The target was ADP-sugar diphosphatase from Giardia intestinalis. The site combined a helical patch, neighbouring strands joined by a short turn, and several loop residues, offering both nonpolar and charged side chains.

Target sequence: MSEVTVVIRGKNVSVTLPADVEPVMFSSMLKVYKPFREWCEEIDENLDVRGLTVQSVDYFGARIGFLKFSAEAYSKIHGQRVPGIVFMRGGSVGVLPVLIDEKTAEKYIVLTEQARVPVGKASFLEIPAGMLDENGDVVGVAVQEMAEETGISLKRSDLCSLGSYYTSPGGSDELLSLYYTEKSVSKDFLENLAGRLTGVGPHERIIVRLTKLAGSLEKLTDGKSLLAILLYDRLKGSQGGAFASHS

The binder was a 71-residue minibinder with two helices linked by a long loop.

Starting sequence: SELDERYGRALRVLFRREMRAVRDVLAGRPHPGRPRPSPTTPEAKRRRIEQLRADFLEVARAILDEYERRQ

Co-folded model of the target and the binder:
């Protein structure tokens, strides 16, 4: 087992590496891996981290894509060891695209349908979403993911924030940034969009689906999609006075 | 020197990973961990390879920076 040293809140901490990880290369990859660097810099002063053990690494080319580690961590508030298994994968972005029929004012939302192995589904409905690839340009990633997954081109100014939320803090660092956009469209636009195949190749196929906003909550089991819809509904109900419909 | 050999090894491991990643893009093989579209056109493959190589260069620079600090 190899060891390297990282700095966590100004303190040197030993990191134990698996035997199959080249330690000099990996240490350098950690230095440029923003989720890990930010975790080390921003960890609460009341968490005392005494060591890390890297359990697995998955790479996306030169970058760490997924990093799983066990932290020996203690709470300074009560002095006890706390759970420290971390599946680090960095932040993500999701967009709720609301399309408004220009003649009827009926609201539709745009969803993607694709396989999601972690939840064991060959077809899973969710809003367009993606992992952050680099620091600092969350909105740029949101625009990119919309174009790639739905074919809808947006300007940065078309996206409105719905806030940022931890998705599963018991095991993951994922901070999800949510946005919505509204676009008045023709019926032809809606018809040409529904059922569109996006993605590339047989392993990465995405089907674009439209559903009426009314009643959409009953069609989804994806947490980020449900949250985005509920936040959007609350925002528009507050802006429009008495909120008229959920169904 | 020991430093030359150690850091040379790190760079060789990095280079092998870069070459494998480039081959995968050219062959259209999907990325195993992240469900991103594999590029299909020569232009999309070029862009992906250019980004990959920039990413590998960033890591290579970090290796060399540490090597220089240890001189």

All structures and binding outcomes here were predicted by computation, and none came from an assay. Each design was made from, and compared with, the best one so far, called the working design.

F56V, in the binder's second helix, improved predicted binding. Phenylalanine had rested against target G61 and A62 in the turn. Valine kept only the A62 contact, while binder V59 reached target S28, so the smaller side chain may have let the helix settle differently. This became the working design.

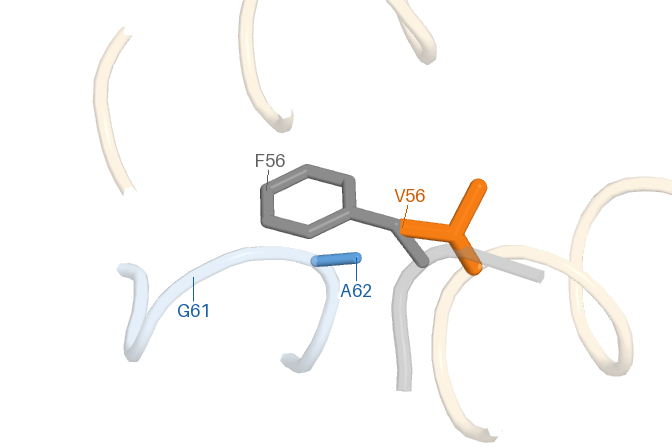
F56V beside target G61 and A62, with the old side chain gray, the new one orange and target residues blue. In every panel, a dashed line is a polar contact in that particular model; some don't hold up in repeat predictions, and the text doesn't count them.

With L14F, in the first helix, predicted binding was greatly reduced. Leucine had lain against target M25, and the variant could not be placed reliably on the target. A rigid aromatic ring may have been too bulky there. Leucine stayed.

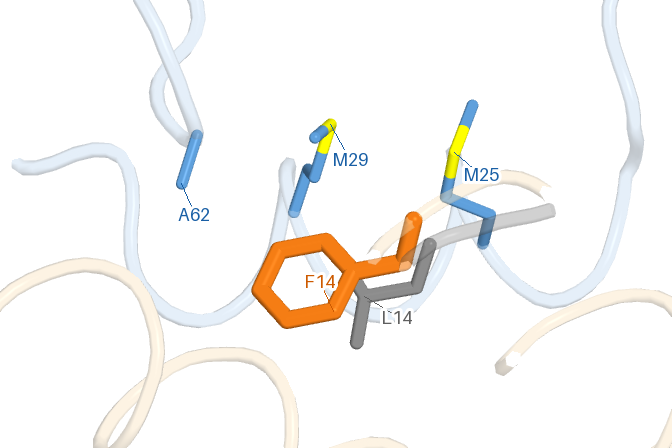
L14F with target M25, M29 and A62.

V56F+A62I, both in the second helix, improved predicted binding and was carried forward. The restored phenylalanine only grazed target A62. At binder position 62, alanine had touched target S28, whereas isoleucine covered both S28 and V32. Because the reversion left A62I as the only difference from the start, isoleucine accounted for the gain over that sequence, plausibly by burying more nonpolar surface.

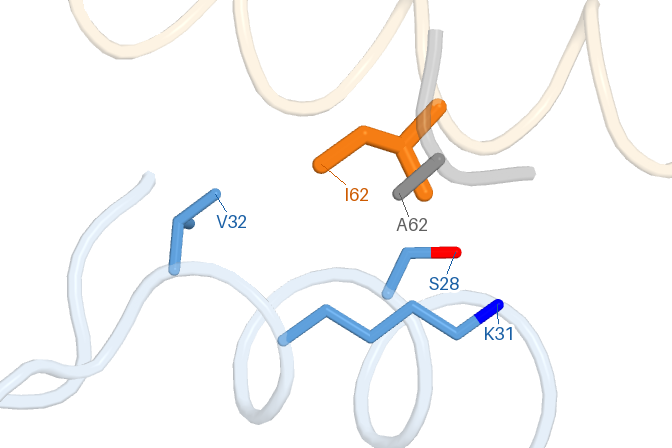
Binder mutation A62I with target S28, K31 and V32.

L14K reduced predicted binding and was dropped. Leucine had contacted target M25 and A62. Lysine still lay along M25 and formed a hydrogen bond to the A62 backbone, but that bond probably did not repay the cost of bringing a charge into nonpolar surroundings.

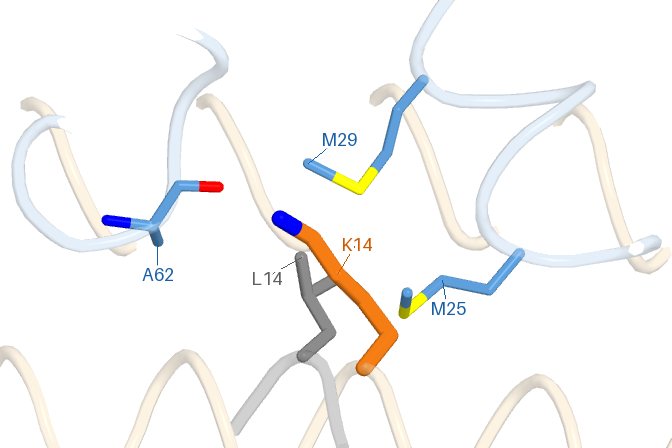
L14K among target M25, M29 and A62.

R17P+I62V changed one residue in each helix, and predicted binding fell sharply. Arginine had contacted target M25 and Y59, and isoleucine target S28 and V32, but the variant had no dependable bound arrangement. Proline tends to disrupt helices and valine has less reach than isoleucine, so either could have contributed.

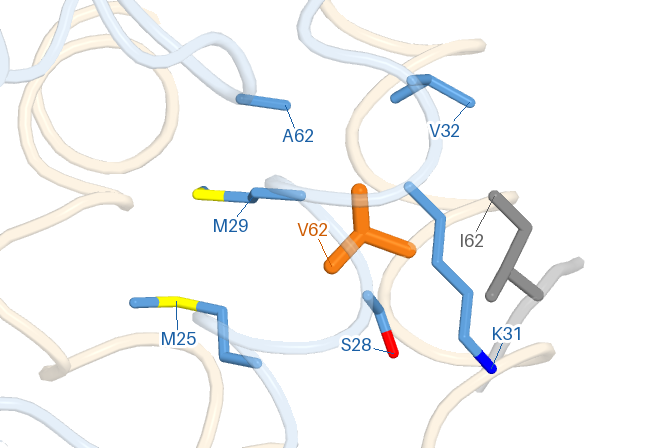
I62V, with the variant overlaid on the earlier pose, near target M25, S28, M29, K31, V32 and A62.

A10R+L52Y, again one mutation per helix, greatly reduced predicted binding. Alanine had sat against target V24 and M25; arginine kept V24 and formed a salt bridge with target E22. Tyrosine leaned on target F60 and G61, where leucine had only brushed G61. Meanwhile, binder V13, R17 and P37 lost contacts. The larger side chains may have disturbed the surrounding fit, although their effects could not be separated.

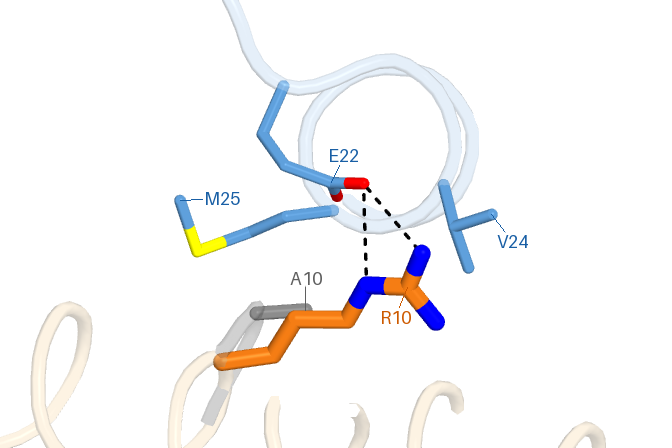
A10R beside target E22, V24 and M25.

L52Q alone caused a large reduction in predicted binding. Leucine's light touch on target G61 gave way to no stable contact, the binder shifted, and its I62 left target V32. This suggested that leucine helped position the binder more than its slight contact implied.

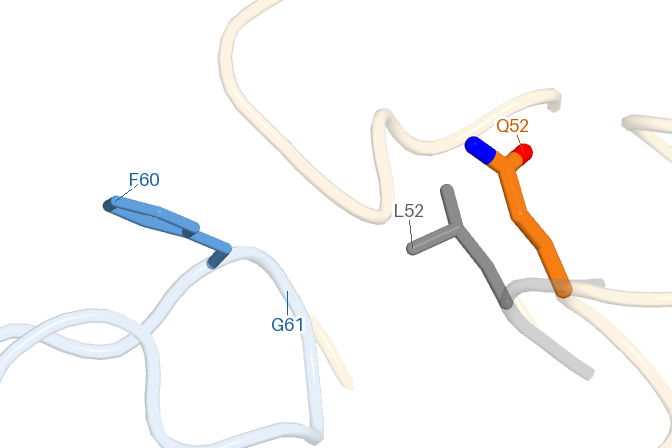
L52Q near target F60 and G61.

R48E, in the second helix, left predicted binding essentially unchanged. Arginine had made no lasting contact, while glutamate met target F60, as did binder A21 and V25. Losses between binder P37 and target G199, and between binder I62 and target V32, may have offset this. The mutation was not kept.

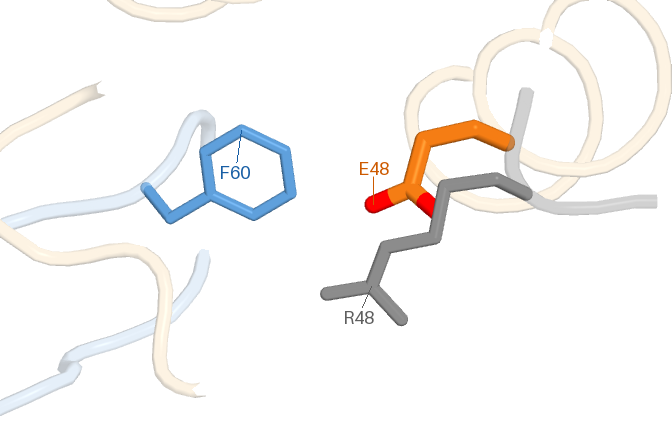
R48E next to target F60.

Predicted binding was reduced by R17D+L52A. Aspartate only skimmed target M25, Y59 and G61, in place of arginine's fuller contact with M25 and Y59, and alanine lost leucine's faint contact with G61. Shortening either side chain could have been responsible.

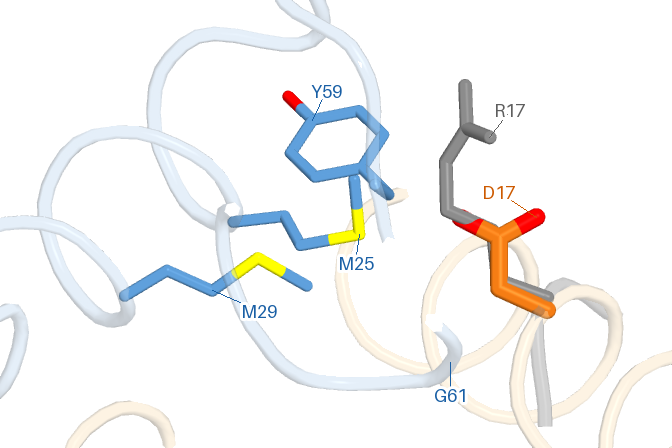
R17D with target M25, M29, Y59 and G61.

R17N improved predicted binding and joined the working design. Asparagine exchanged arginine's contacts with target M25 and Y59 for one with G61. Binder A21 and V25 now met target F60, and binder V59 met target A62. A compact, neutral side chain may have let the first helix sit more snugly against the turn.

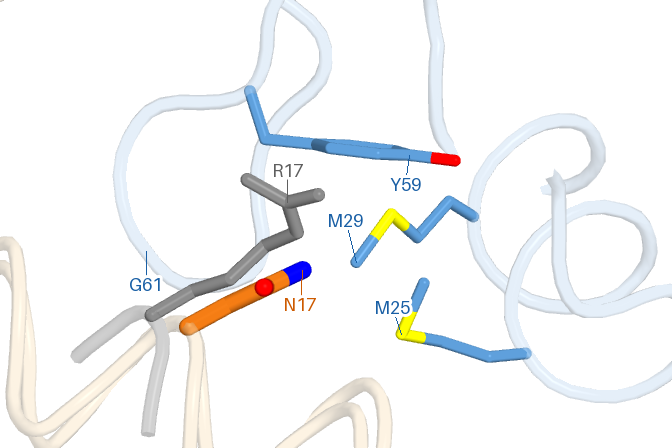
R17N with target M25, M29, Y59 and G61.

S38P+R48V, in the loop and second helix, gave improved predicted binding, and both mutations were retained. Serine's backbone hydrogen bond to target E204 disappeared, with proline just brushing target V200, while binder T40 gained target G201. Valine kept the contact with target F60 that arginine had by then acquired. Proline may have stiffened the loop, and valine may have suited the aromatic ring, but neither was tested alone.

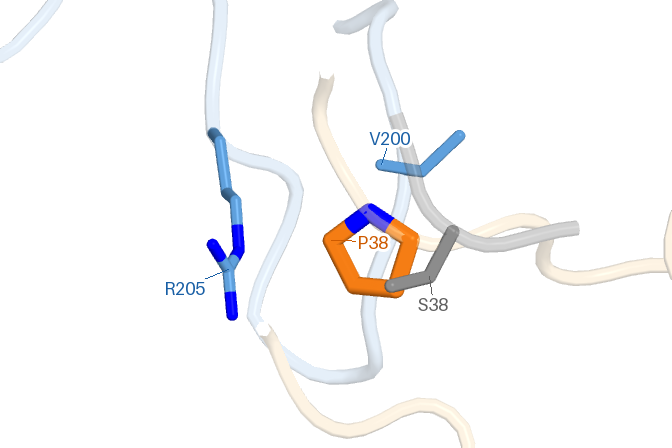
S38P near target V200 and R205.

With R36K+L52W, in the loop and second helix, predicted binding was greatly reduced. Lysine preserved arginine's salt bridges to target E145 and E148, and tryptophan lay against target F60, as leucine did in the working design. The contacts therefore did not explain the loss.

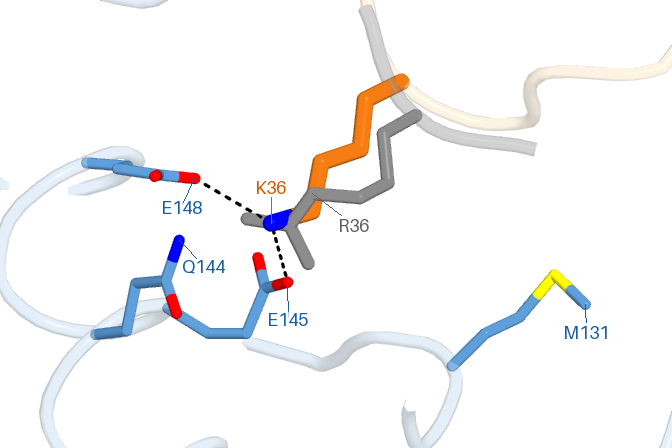
R36K with target M131, Q144, E145 and E148.

E18K, in the first helix, made no appreciable difference to predicted binding. Glutamate had been in marginal contact with target G61 and A62, and lysine with G61 alone. The tolerated charge reversal suggested a peripheral position, and the working design kept glutamate.

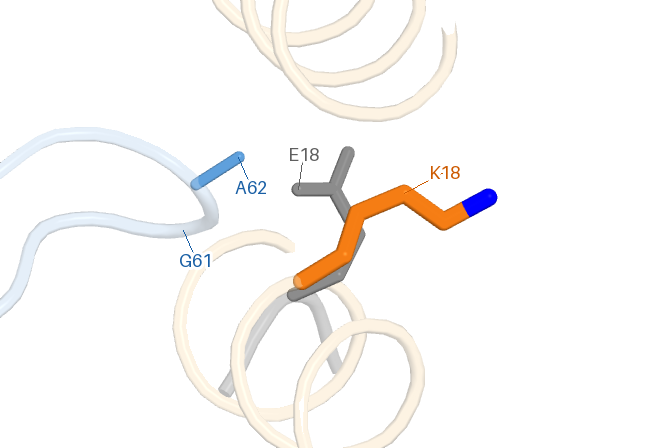
E18K beside target G61 and A62.

After N17H, predicted binding was about the same. Histidine held the contact with target G61 and added M25 and Y59, the residues arginine had once touched. Reaching them apparently brought no net benefit, so asparagine remained.

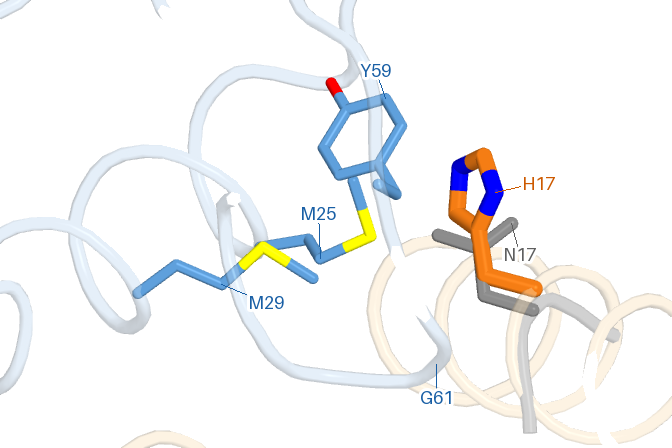
N17H with target M25, M29, Y59 and G61.

The loop pair H31N+T40S left predicted binding roughly unchanged and was not adopted. Asparagine stayed against target F60 but lacked histidine's hydrogen bond to the backbone of target Y59. Serine retained threonine's contact with target V200 and let go of G201. Neither lost interaction appeared essential.

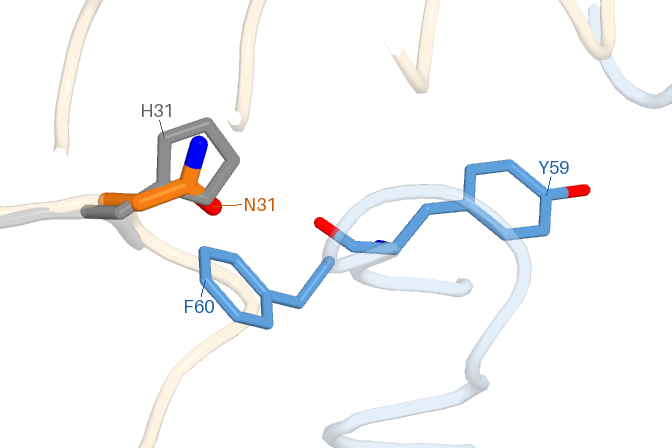
H31N next to target Y59 and F60.

G33F+E58L, in the loop and second helix, reduced predicted binding. Phenylalanine spread over target D58, Y59, F60, G65 and F66, which glycine had hardly reached, and leucine kept glutamate's contact with target V32. However, binder V25 and R34 came away from target F60, and binder H31 lost its hydrogen bond. The new ring may have displaced its neighbours, though a cost from E58L could not be excluded.

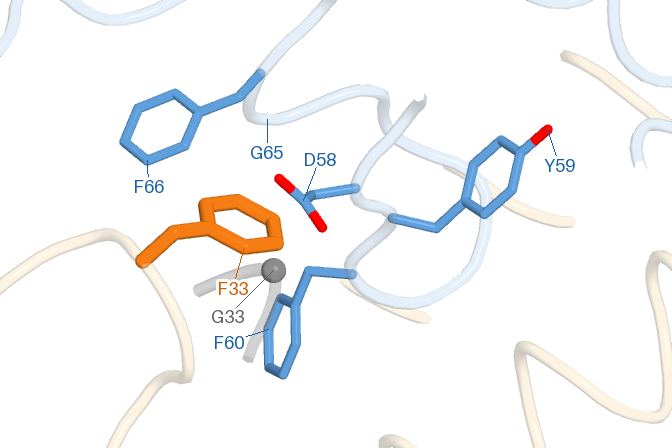
G33F, with the old binder overlaid on the new pose, near target D58, Y59, F60, G65 and F66.

The best design overall was the working design established by S38P+R48V. Relative to the start it carried R17N+S38P+R48V+A62I, with greatly improved predicted binding and a confidently modelled interface.

Final sequence: SELDERYGRALRVLFRNEMRAVRDVLAGRPHPGRPRPPPTTPEAKRRVIEQLRADFLEVARIILDEYERRQ

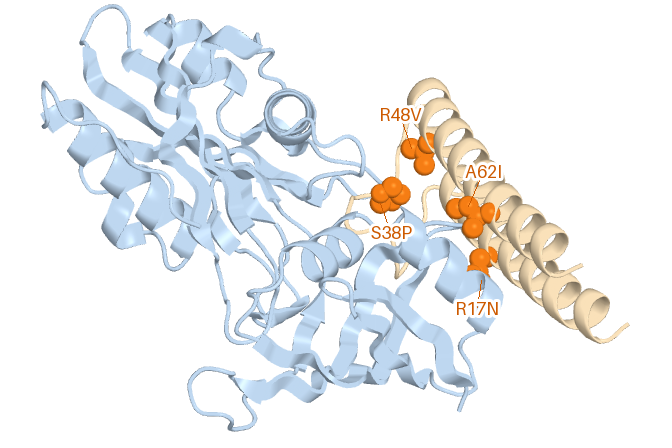
The final complex, with the target pale blue, the binder pale orange and side chains that differ from the start shown as orange spheres.

Taken together, the predictions favored closely fitted, mostly nonpolar packing. Binder A10, V13 and L14 covered the patch around target V24 and M25, while binder V59, I62 and I63 covered target S28 and M29. Leucine was preferred at binder position 14, and isoleucine over alanine at 62. Target F60 was surrounded by binder A21, V25, H31, R34, V48 and L52, and beside target G61, binder position 17 did best with asparagine or histidine. Salt bridges linked binder R9 to target E22, binder R36 to target E145 and E148, and binder D55 to target R63, although their importance was not isolated. Binder P38 and V48 were favored as a pair.

The predictions argued against phenylalanine or lysine at binder position 14, and against replacing L52: every design that did so fared worse, though only glutamine was tested alone. Proline or aspartate at 17, arginine at 10 and phenylalanine at 33 were also suspect, on the weaker evidence of paired mutations. On this surface, modest side chains that preserved their neighbours' fit generally did better than large ones that added contacts of their own.